Student: The target is a carboxypeptidase regulatory-like domain-containing protein from Bdellovibrionota: MKFVLFLLLFTLGAHASDSTIEGKVSIPADCSKKAMVWLSLDKENYKERLLLMHTEVPQGGTYRFYVKPGNYQVRASDESGCEFMKRVQVKGPQIENIQLVKK

The starting nanobody, numbered sequentially along its chain, is: DVQLVESGGGLVQAGGSLRVSCAASGRIFSIAAIGWFRQAPGKEREFVAAILWFFGNTYYADSVKGRFTISRDSAKNTVYLQMNSLKPEDTAVYYCAASTRSIVNLVGRADEYNYWGQGTQVTVSS

The two are predicted to dock like this:
């Protein structure tokens, strides 16, 4: 059947989104109204994939990244110097709420 | 629309030190990473070092690890490459590059970077 070969491609694609990391972004009033949220694998070797990704999120908004299980860094920053950082081990769907703080 | 301006290149004796700078302007909030690449005459461009813009993780090519240090001054939106124990083999034009891509996988690959500076010449004499 001509479409059976396409099913094998779908199963390969399914392995790329085994889990999620998502959450709500809280930005204090004396920071900016939006922040950039970053995700990266916690790797030191430049020859390894980092999966460095980002998305812009307004105050009270949510973010979501589709990732494989692994050890990650979640970071957020705004233009006023407020920030957040946490190392996260992702084993399954993960909630990581972000609270920026002024430094 | 990110602009990058390198400075600080010059002539230095082997064993000496030099710091090159990369000043970023424009939409700097969207920068994922800054990388330094170098190209010697007749050779392909090669990766030197990279820094994740907001969070400071650093990466080095094996040939410069322990000798070169990449850093960022967030107040000036400037990335530095401190080059110590310089060798004649380090002679090249040094380019800074920025990636504003939504996903960056391999910080050592030039095709991950969509903005490039003009380059600055570093010459190491024996």
């Amino acid at each position: 059947m001509k479409f059976v070969l396409f099913l094998l491609l779908f199963t390969l694609g399914a392995h790329a989104s085994d889990s999620t990391i998502e959450g709500k972004v809280s930005i204090p009033a004396d920071c900016s109204k939006k922040a950039m949220v970053w995700l990266s694998l916690d790797k030191e070797n430049y020859k390894e994939r980092l999966l460095l990704m980002h998305t812009e999120v307004p105050q009270g908004g949510t973010y979501r990244f589709y990732v494989k299980p692994g050890n990650y860094q979640v970071r957020a920053s705004d233009e006023s110097g407020c920030e957040f950082m946490k190392r996260v081990q992702v084993k399954g769907p993960q909630i990581e709420n972000i609270q920026l703080v002024k430094k | 629309d990110v602009q990058l301006v390198e400075s600080g290149g010059g002539l230095v004796q082997a064993g000496g030190s030099l710091r090159v700078s990369c000043a970023a302007s424009g939409r700097i909030f969207s920068i994922a990473a800054i990388g330094w690449f170098r190209q010697a005459p007749g050779k392909e461009r090669e990766f030197v070092a990279a820094i994740l813009w907001f969070f400071g993780n650093t990466y080095y090519a094996d040939s410069v690890k322990g000798r070169f240090t990449i850093s960022r001054d967030s107040a000036k939106n400037t990335v530095y490459l401190q080059m110590n124990s310089l060798k004649p083999e380090d002679t090249a034009v040094y380019y800074c590059a920025a990636s504003t891509r939504s996903i960056v996988n391999l910080v050592g690959r030039a095709d991950e970077y969509n903005y490039w500076g003009q380059g600055t010449q570093v010459t190491v004499s024996s």

Tutor: All structures and binding effects here are computed rather than measured, so they may be mistaken.

Student: In the binder, Phe55 of CDR2 rests against the target's Trp38 and Arg75, while Val104 of CDR3 lies on target Leu52 and pairs with its backbone. Would F55I/V104W make the binder better?

Tutor: Probably not; it looks far worse, with no reliable bound structure. Losing a flat ring beside Trp38 could hurt, as could crowding the backbone pairing with tryptophan. The starting design remains the reference.

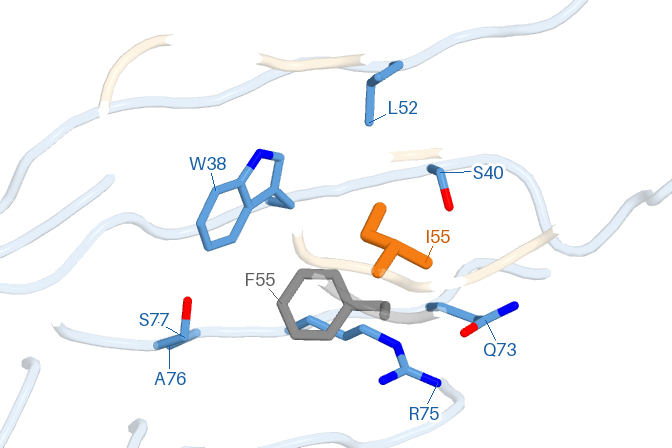
F55I near target Trp38 and Arg75, with the old side chain gray, the new one orange and target residues blue. These views use one predicted model apiece and draw its polar contacts as dashes; the text goes by what most predictions agree on, which may be fewer bonds.

Student: F55L/R101N changes the same phenylalanine, plus CDR3's Arg101, which only grazes target His54. Tell me if it compromises binding.

Tutor: Yes, predicted binding is badly compromised, and the binder's placement is uncertain. Leucine is greasy but not flat, so it may fit poorly against the target's Trp38 and Arg75, though R101N could contribute.

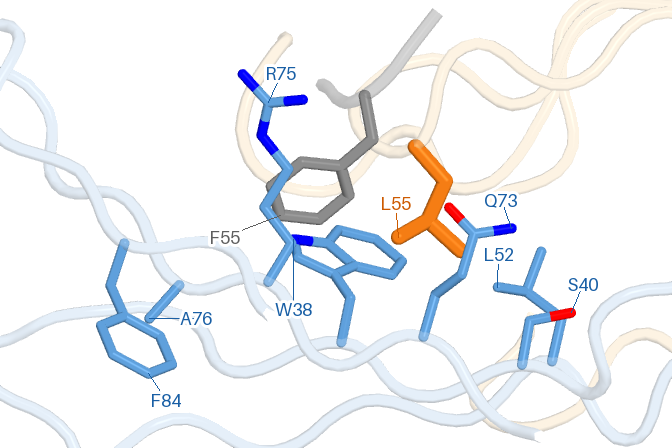
F55L near target Trp38, Leu52 and Arg75.

Student: CDR1's Phe29 sits against the target's Met36, Ser77, Asp78 and Glu79, and CDR3's Ser102 makes a backbone hydrogen bond with target His54. Does the F29W/S102V variant hold on more tightly?

Tutor: Seemingly not; its grip loosens sharply, and no dependable complex emerges. Both side chains grow, so crowding is plausible at either site.

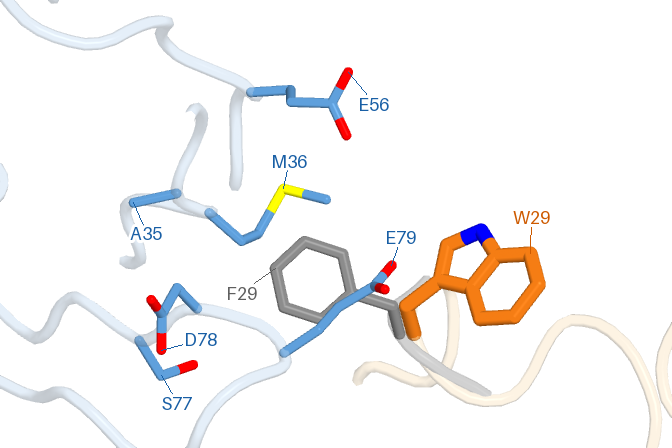
F29W overlaid on the reference pose, near target Met36, Ser77 and Glu79.

Student: S102I/V107W alters that serine again, along with CDR3's Val107, which nestles against the target's Tyr46 and Leu50. Does it still hold the target as well as before?

Tutor: No, it is predicted to hold far less well, without a trustworthy pose. CDR3 runs closely along the target's backbone here and may lack room for such large additions.

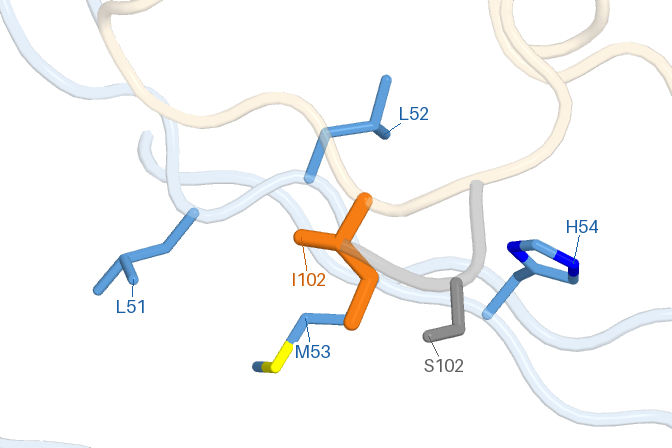
S102I overlaid on the reference pose, near target Leu52, Met53 and His54.

Student: CDR2's Phe54 leans on target Trp38. Would F54L/V107I, which also enlarges the valine beside target Tyr46 and Leu50, improve the binder?

Tutor: Probably not; it looks worse, and its binding position is unclear. Both swaps preserve hydrophobicity, which suggests that shape matters too.

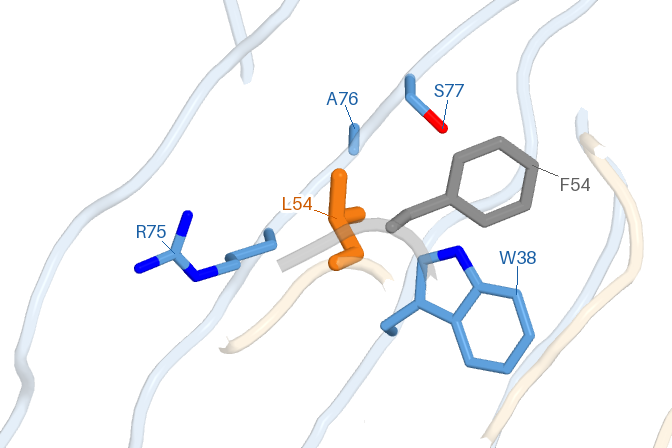
F54L near target Trp38, Arg75 and Ser77.

Student: CDR2's Tyr59 hydrogen-bonds to the backbone of target Lys43 and covers Glu44, Asn45, Tyr46 and Leu50. Tell me if F55Y/Y59H, which also changes the ring against target Trp38, compromises binding.

Tutor: Yes, severely in the prediction, which finds no convincing pose. The added hydroxyl at 55 may be hard to bury, or the smaller, more polar histidine may cover the target's loop poorly.

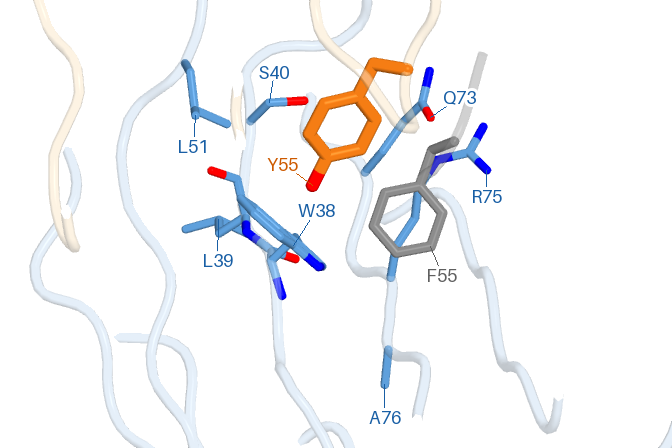
F55Y near target Trp38, Gln73 and Arg75.

Student: The binder's own Leu52, in CDR2, brushes the target's Ser40 and Leu52, and binder Arg101 brushes target His54. Does the L52E/R101L variant grip more tightly?

Tutor: Seemingly not; it loosens greatly, leaving no credible complex. Glutamate would bring a charge close to the target's leucines, where shedding water could be costly.

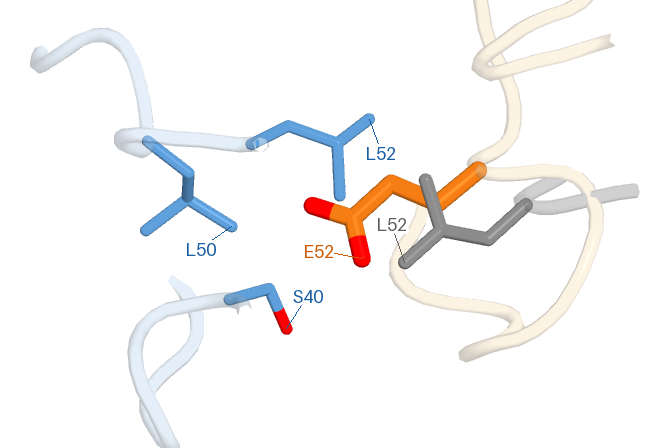
L52E near target Ser40, Leu50 and Leu52.

Student: S30Y/R101L repeats the mutation near target His54 and replaces CDR1's Ser30, which hardly reaches target Trp38. Does it still hold on as well?

Tutor: Yes, and the prediction is even better, so it becomes the reference. Tyr30 lies against target Met36 and hydrogen-bonds to Glu56, while the binder's Leu101 still only skims His54. A ring with a polar tip suits that mixed patch and may explain the gain, though it isn't tested alone. The result also points to L52E as the previous variant's likelier problem.

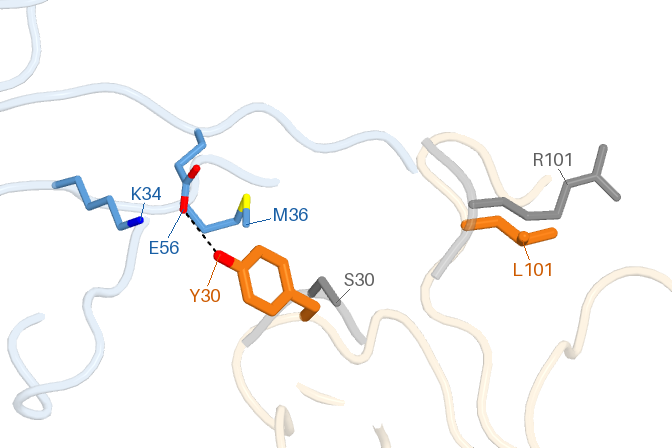
S30Y/R101L, with target Lys34, Met36 and Glu56.

Student: In this reference, binder Val104 still lies on target Leu52 and pairs with its backbone, and binder Val107 touches target Tyr46. Would V104I/V107I make it better?

Tutor: Probably not; it looks worse. Ile104 keeps the old contacts, Ile107 adds target Leu50, and binder Asp62 gains a salt bridge to target Lys47. Elsewhere, the binder's Phe29, Ala32 and Leu52 lose some packing. The extra bulk may shift the fit, but the contacts don't clearly explain the decline.

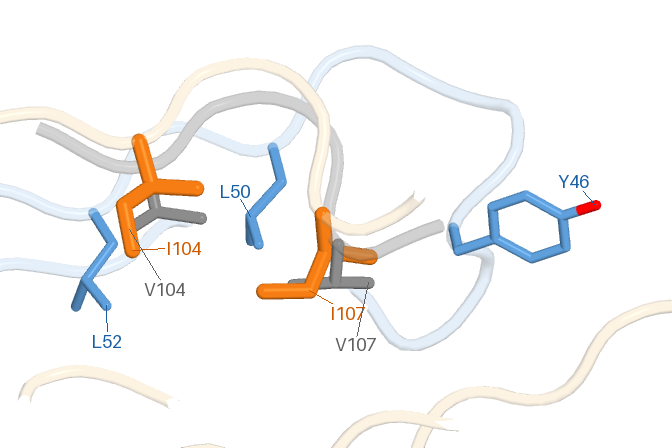
V104I/V107I near target Tyr46, Leu50 and Leu52.

Student: V104I/V107G changes the same valines, beside target Leu52 and Tyr46. Tell me if that compromises binding.

Tutor: Yes, predicted binding falls steeply, with no secure pose. This differs from the previous variant only at 107, so glycine appears worse than isoleucine there, presumably because it leaves Tyr46 uncovered and makes CDR3 floppier.

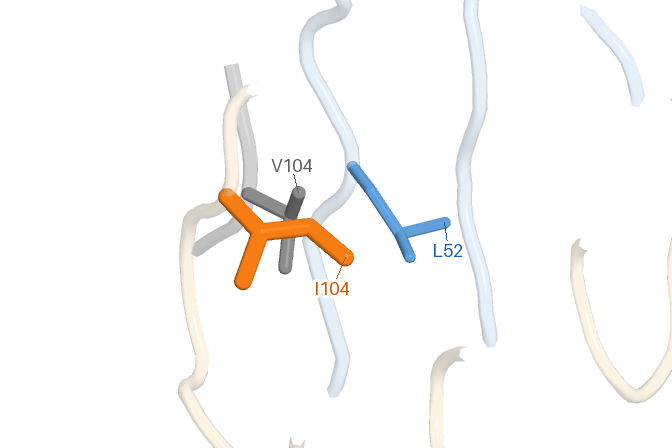
V104I beside target Leu52.

Student: Binder Phe55 now sits among the target's Trp38, Leu39, Ser40, Leu52, Gln73, Val74, Arg75 and Met85. CDR3's Leu106 lies along target Glu48 and Arg49. Does the F55H/L106S variant hold on more tightly?

Tutor: Seemingly not; its grip is much looser and its placement unresolved. Both mutations trade hydrophobic surface for smaller, polar groups, which probably weakens packing.

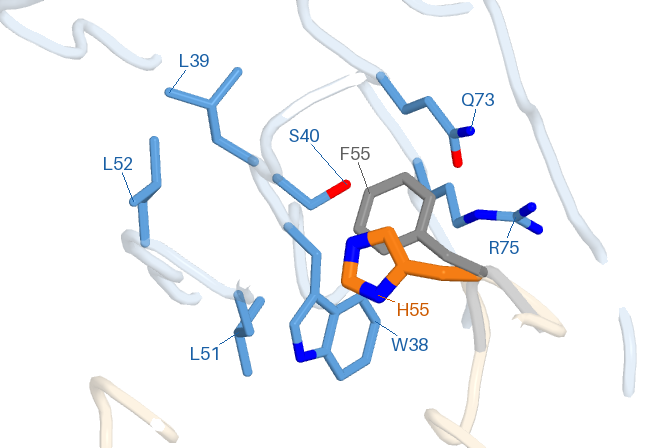
F55H near target Trp38, Leu52 and Arg75.

Student: CDR1's Ala32 tucks against the target's Trp38 and Leu52, and binder Tyr59 covers the target loop from Lys43 to Tyr46. Does A32L/Y59R still hold on as well?

Tutor: No, it is expected to hold far less well, and no firm pose is found. Leucine may overfill alanine's space, while flexible, charged arginine may be a poor substitute for a ring.

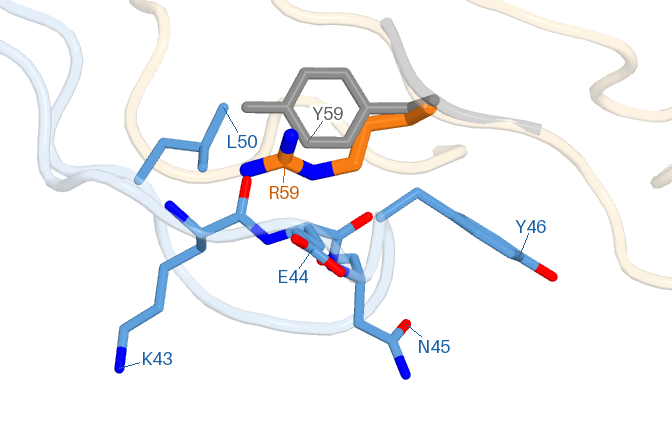
Y59R overlaid on the reference pose, near target Lys43, Glu44 and Tyr46.

Student: Y59F/L106F removes the hydroxyl from the tyrosine bonded to target Lys43 and enlarges the leucine along target Glu48 and Arg49. Would it make the binder better?

Tutor: Probably, yes, and it becomes the reference. Phe59 loses the hydrogen bond but packs against the target's Lys43 through Tyr46 and Leu50, so the ring seems to matter more than the hydroxyl. Phe106 keeps leucine's partners and adds target Lys47; the hydrocarbon stems of charged residues can support a ring. Binder Phe54 loses contact with target Ser77. Either mutation could supply the gain.

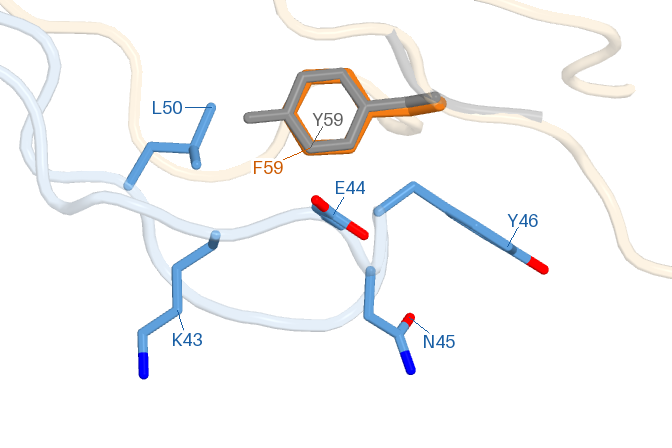
Y59F near target Lys43, Glu44, Tyr46 and Leu50.

Student: F55W/L101Y enlarges both the binder's ring beside target Trp38 and Arg75 and its leucine skimming target His54. Tell me if it compromises binding.

Tutor: Yes, heavily by the prediction, and the complex is poorly defined. Tryptophan may be too large for so enclosed a site, although Tyr101 could share the blame.

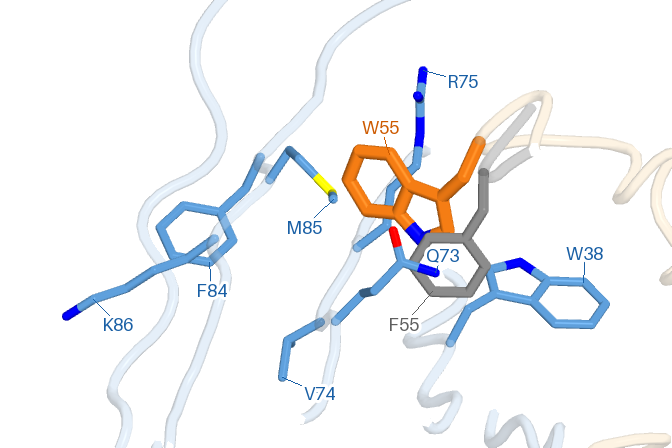
F55W overlaid on the reference pose, near target Trp38, Arg75 and Met85.

Student: CDR2's Asn57 hydrogen-bonds to target Gln73 and the backbone of Lys43, and CDR3's Ile103 rests on target Met53. Does the N57E/I103V variant grip more tightly?

Tutor: Seemingly not; its grip loosens. Glu57 swaps those hydrogen bonds for a salt bridge with target Arg75, and Val103 still touches Met53. CDR3 gains backbone bonds to target His54, but binder Phe55 loses target Leu39 and Gln73. Long glutamate may disturb its neighbours, or the smaller valine may cover Met53 less well.

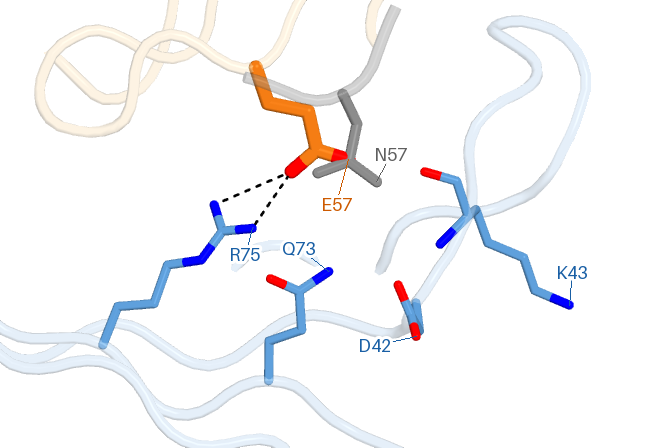
N57E near target Lys43, Gln73 and Arg75.

Student: F55D/S102E puts acids in place of the binder's enclosed phenylalanine and its serine, which now only brushes target Leu52, Met53 and His54. Does it still hold on as well?

Tutor: No, its modelled hold is far weaker. Asp55 forms a salt bridge with target Arg75, and Glu102 bonds to His54 through the backbone. But the ring's other packing, including against target Trp38, is gone, and a charge pair probably cannot replace that much buried surface.

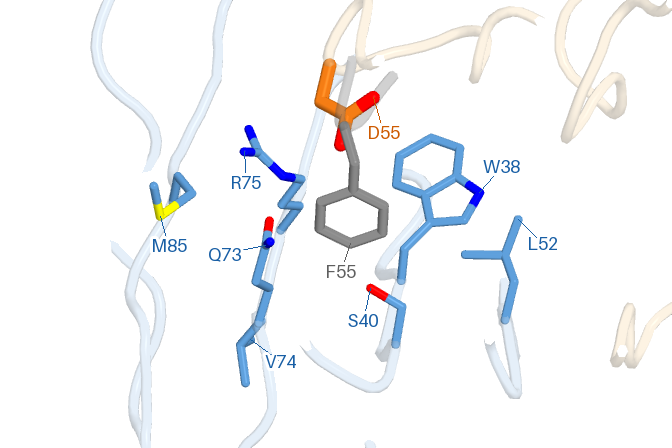
F55D near target Trp38, Leu52 and Arg75.

Student: Binder Leu52 now presses on target Leu50, and binder Asn57 bonds to target Lys43 and Gln73. Would L52K/N57T improve things?

Tutor: Probably not; it looks much worse, with no believable pose. Both charges tried at binder position 52 appear in poor variants, suggesting it needs a hydrophobic residue. Threonine may also miss asparagine's hydrogen bonds.

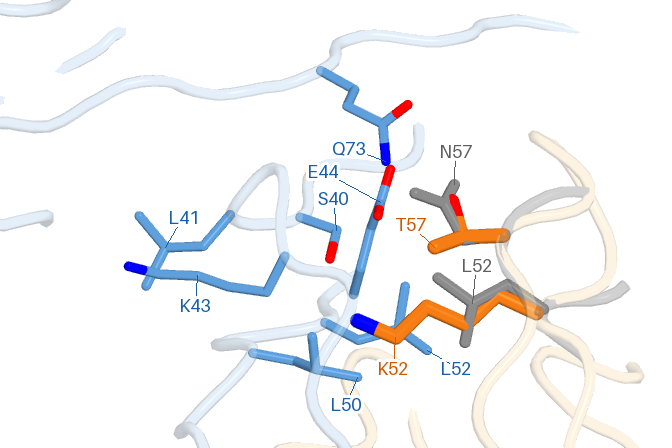
L52K/N57T overlaid on the reference pose, near target Lys43, Leu50 and Gln73.

Student: Binder Phe54 lies on target Trp38 and makes a backbone hydrogen bond to Arg75, while binder Val107 meets target Tyr46 and Leu50. Tell me if F54I/V107S compromises binding.

Tutor: Yes, the predicted loss is large. Ile54 still touches Trp38 and Arg75, but without the hydrogen bond. Ser107 leaves its hydrophobic partners and merely grazes target Glu48 and Arg49, and the binder's framework Phe47 also loses Tyr46. Uncovering that tyrosine is a likely cost, possibly compounded by the missing ring at 54.

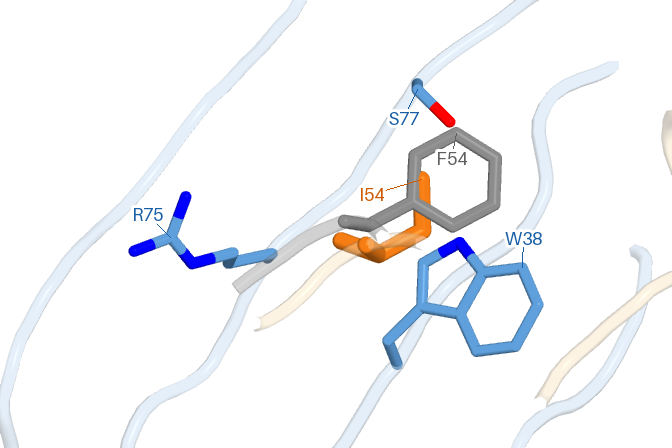
F54I near target Trp38, Arg75 and Ser77.

Student: CDR3's Asn105 lies against target Arg49, hydrogen-bonds to it and pairs with the backbone of Leu50. Binder Asn57 still bonds to target Lys43 and Gln73. Does the N57D/N105D variant hold on more tightly?

Tutor: Seemingly yes, making it the new reference. Asp57 trades its hydrogen bonds for a salt bridge with target Arg75. Asp105 forms one with Arg49 and pairs with the backbones of Leu50 and Leu51. CDR1 shifts too, with Ala32 moving from target Trp38 and Leu52 to His54. Aspartate adds charge while keeping asparagine's size, which may explain the gain. Still, Glu57 reached Arg75 in a weaker variant, so that bridge is no guarantee, and neither aspartate can be credited alone.

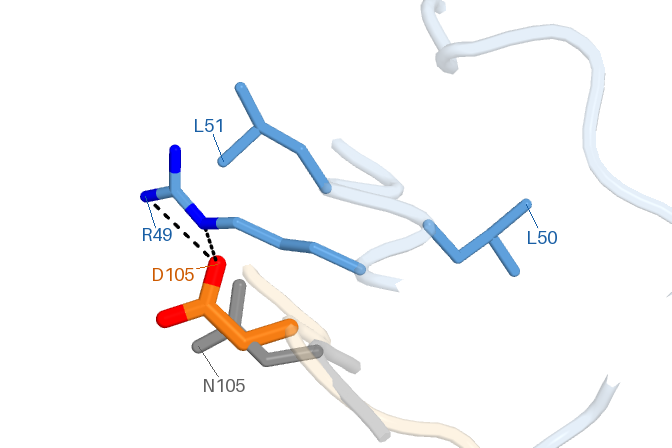
N105D near target Arg49, Leu50 and Leu51.

Student: Which design is best overall?

Tutor: This one, carrying S30Y/N57D/Y59F/R101L/N105D/L106F. It is predicted to bind far better than the start, with a confidently modelled interface: DVQLVESGGGLVQAGGSLRVSCAASGRIFYIAAIGWFRQAPGKEREFVAAILWFFGDTFYADSVKGRFTISRDSAKNTVYLQMNSLKPEDTAVYYCAASTLSIVDFVGRADEYNYWGQGTQVTVSS

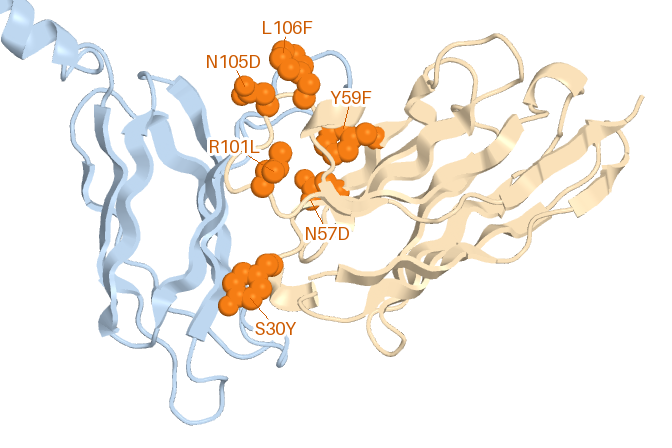
The final complex, with the target pale blue, the binder pale orange and side chains changed from the start as orange spheres.

Student: What does this target want from a binder?

Tutor: The predictions favor phenylalanines at binder positions 54 and 55 against the target's Trp38, with the ring at 55 also meeting Arg75. They favor hydrophobic cover for target Tyr46 and Leu50, supplied by binder Phe47, Leu52, Phe59 and Val107. CDR3 should follow the target's backbone from Leu50 to His54, with compact residues at 102 and 104 and isoleucine at 103 on target Met53.

Around that core, they favor binder Phe29 and Tyr30 over target Met36 and Glu56, a ring at 106 along target Lys47 to Arg49, and aspartates at 57 and 105 facing target Arg75 and Arg49.

They disfavor replacing Phe54 or Phe55, charging position 52, shrinking Val107, or adding bulk at 32, 102, 104 or 107. Because mutations come in pairs, these preferences are inferences, but the best design adds rings and matched charges while preserving its hydrophobic core.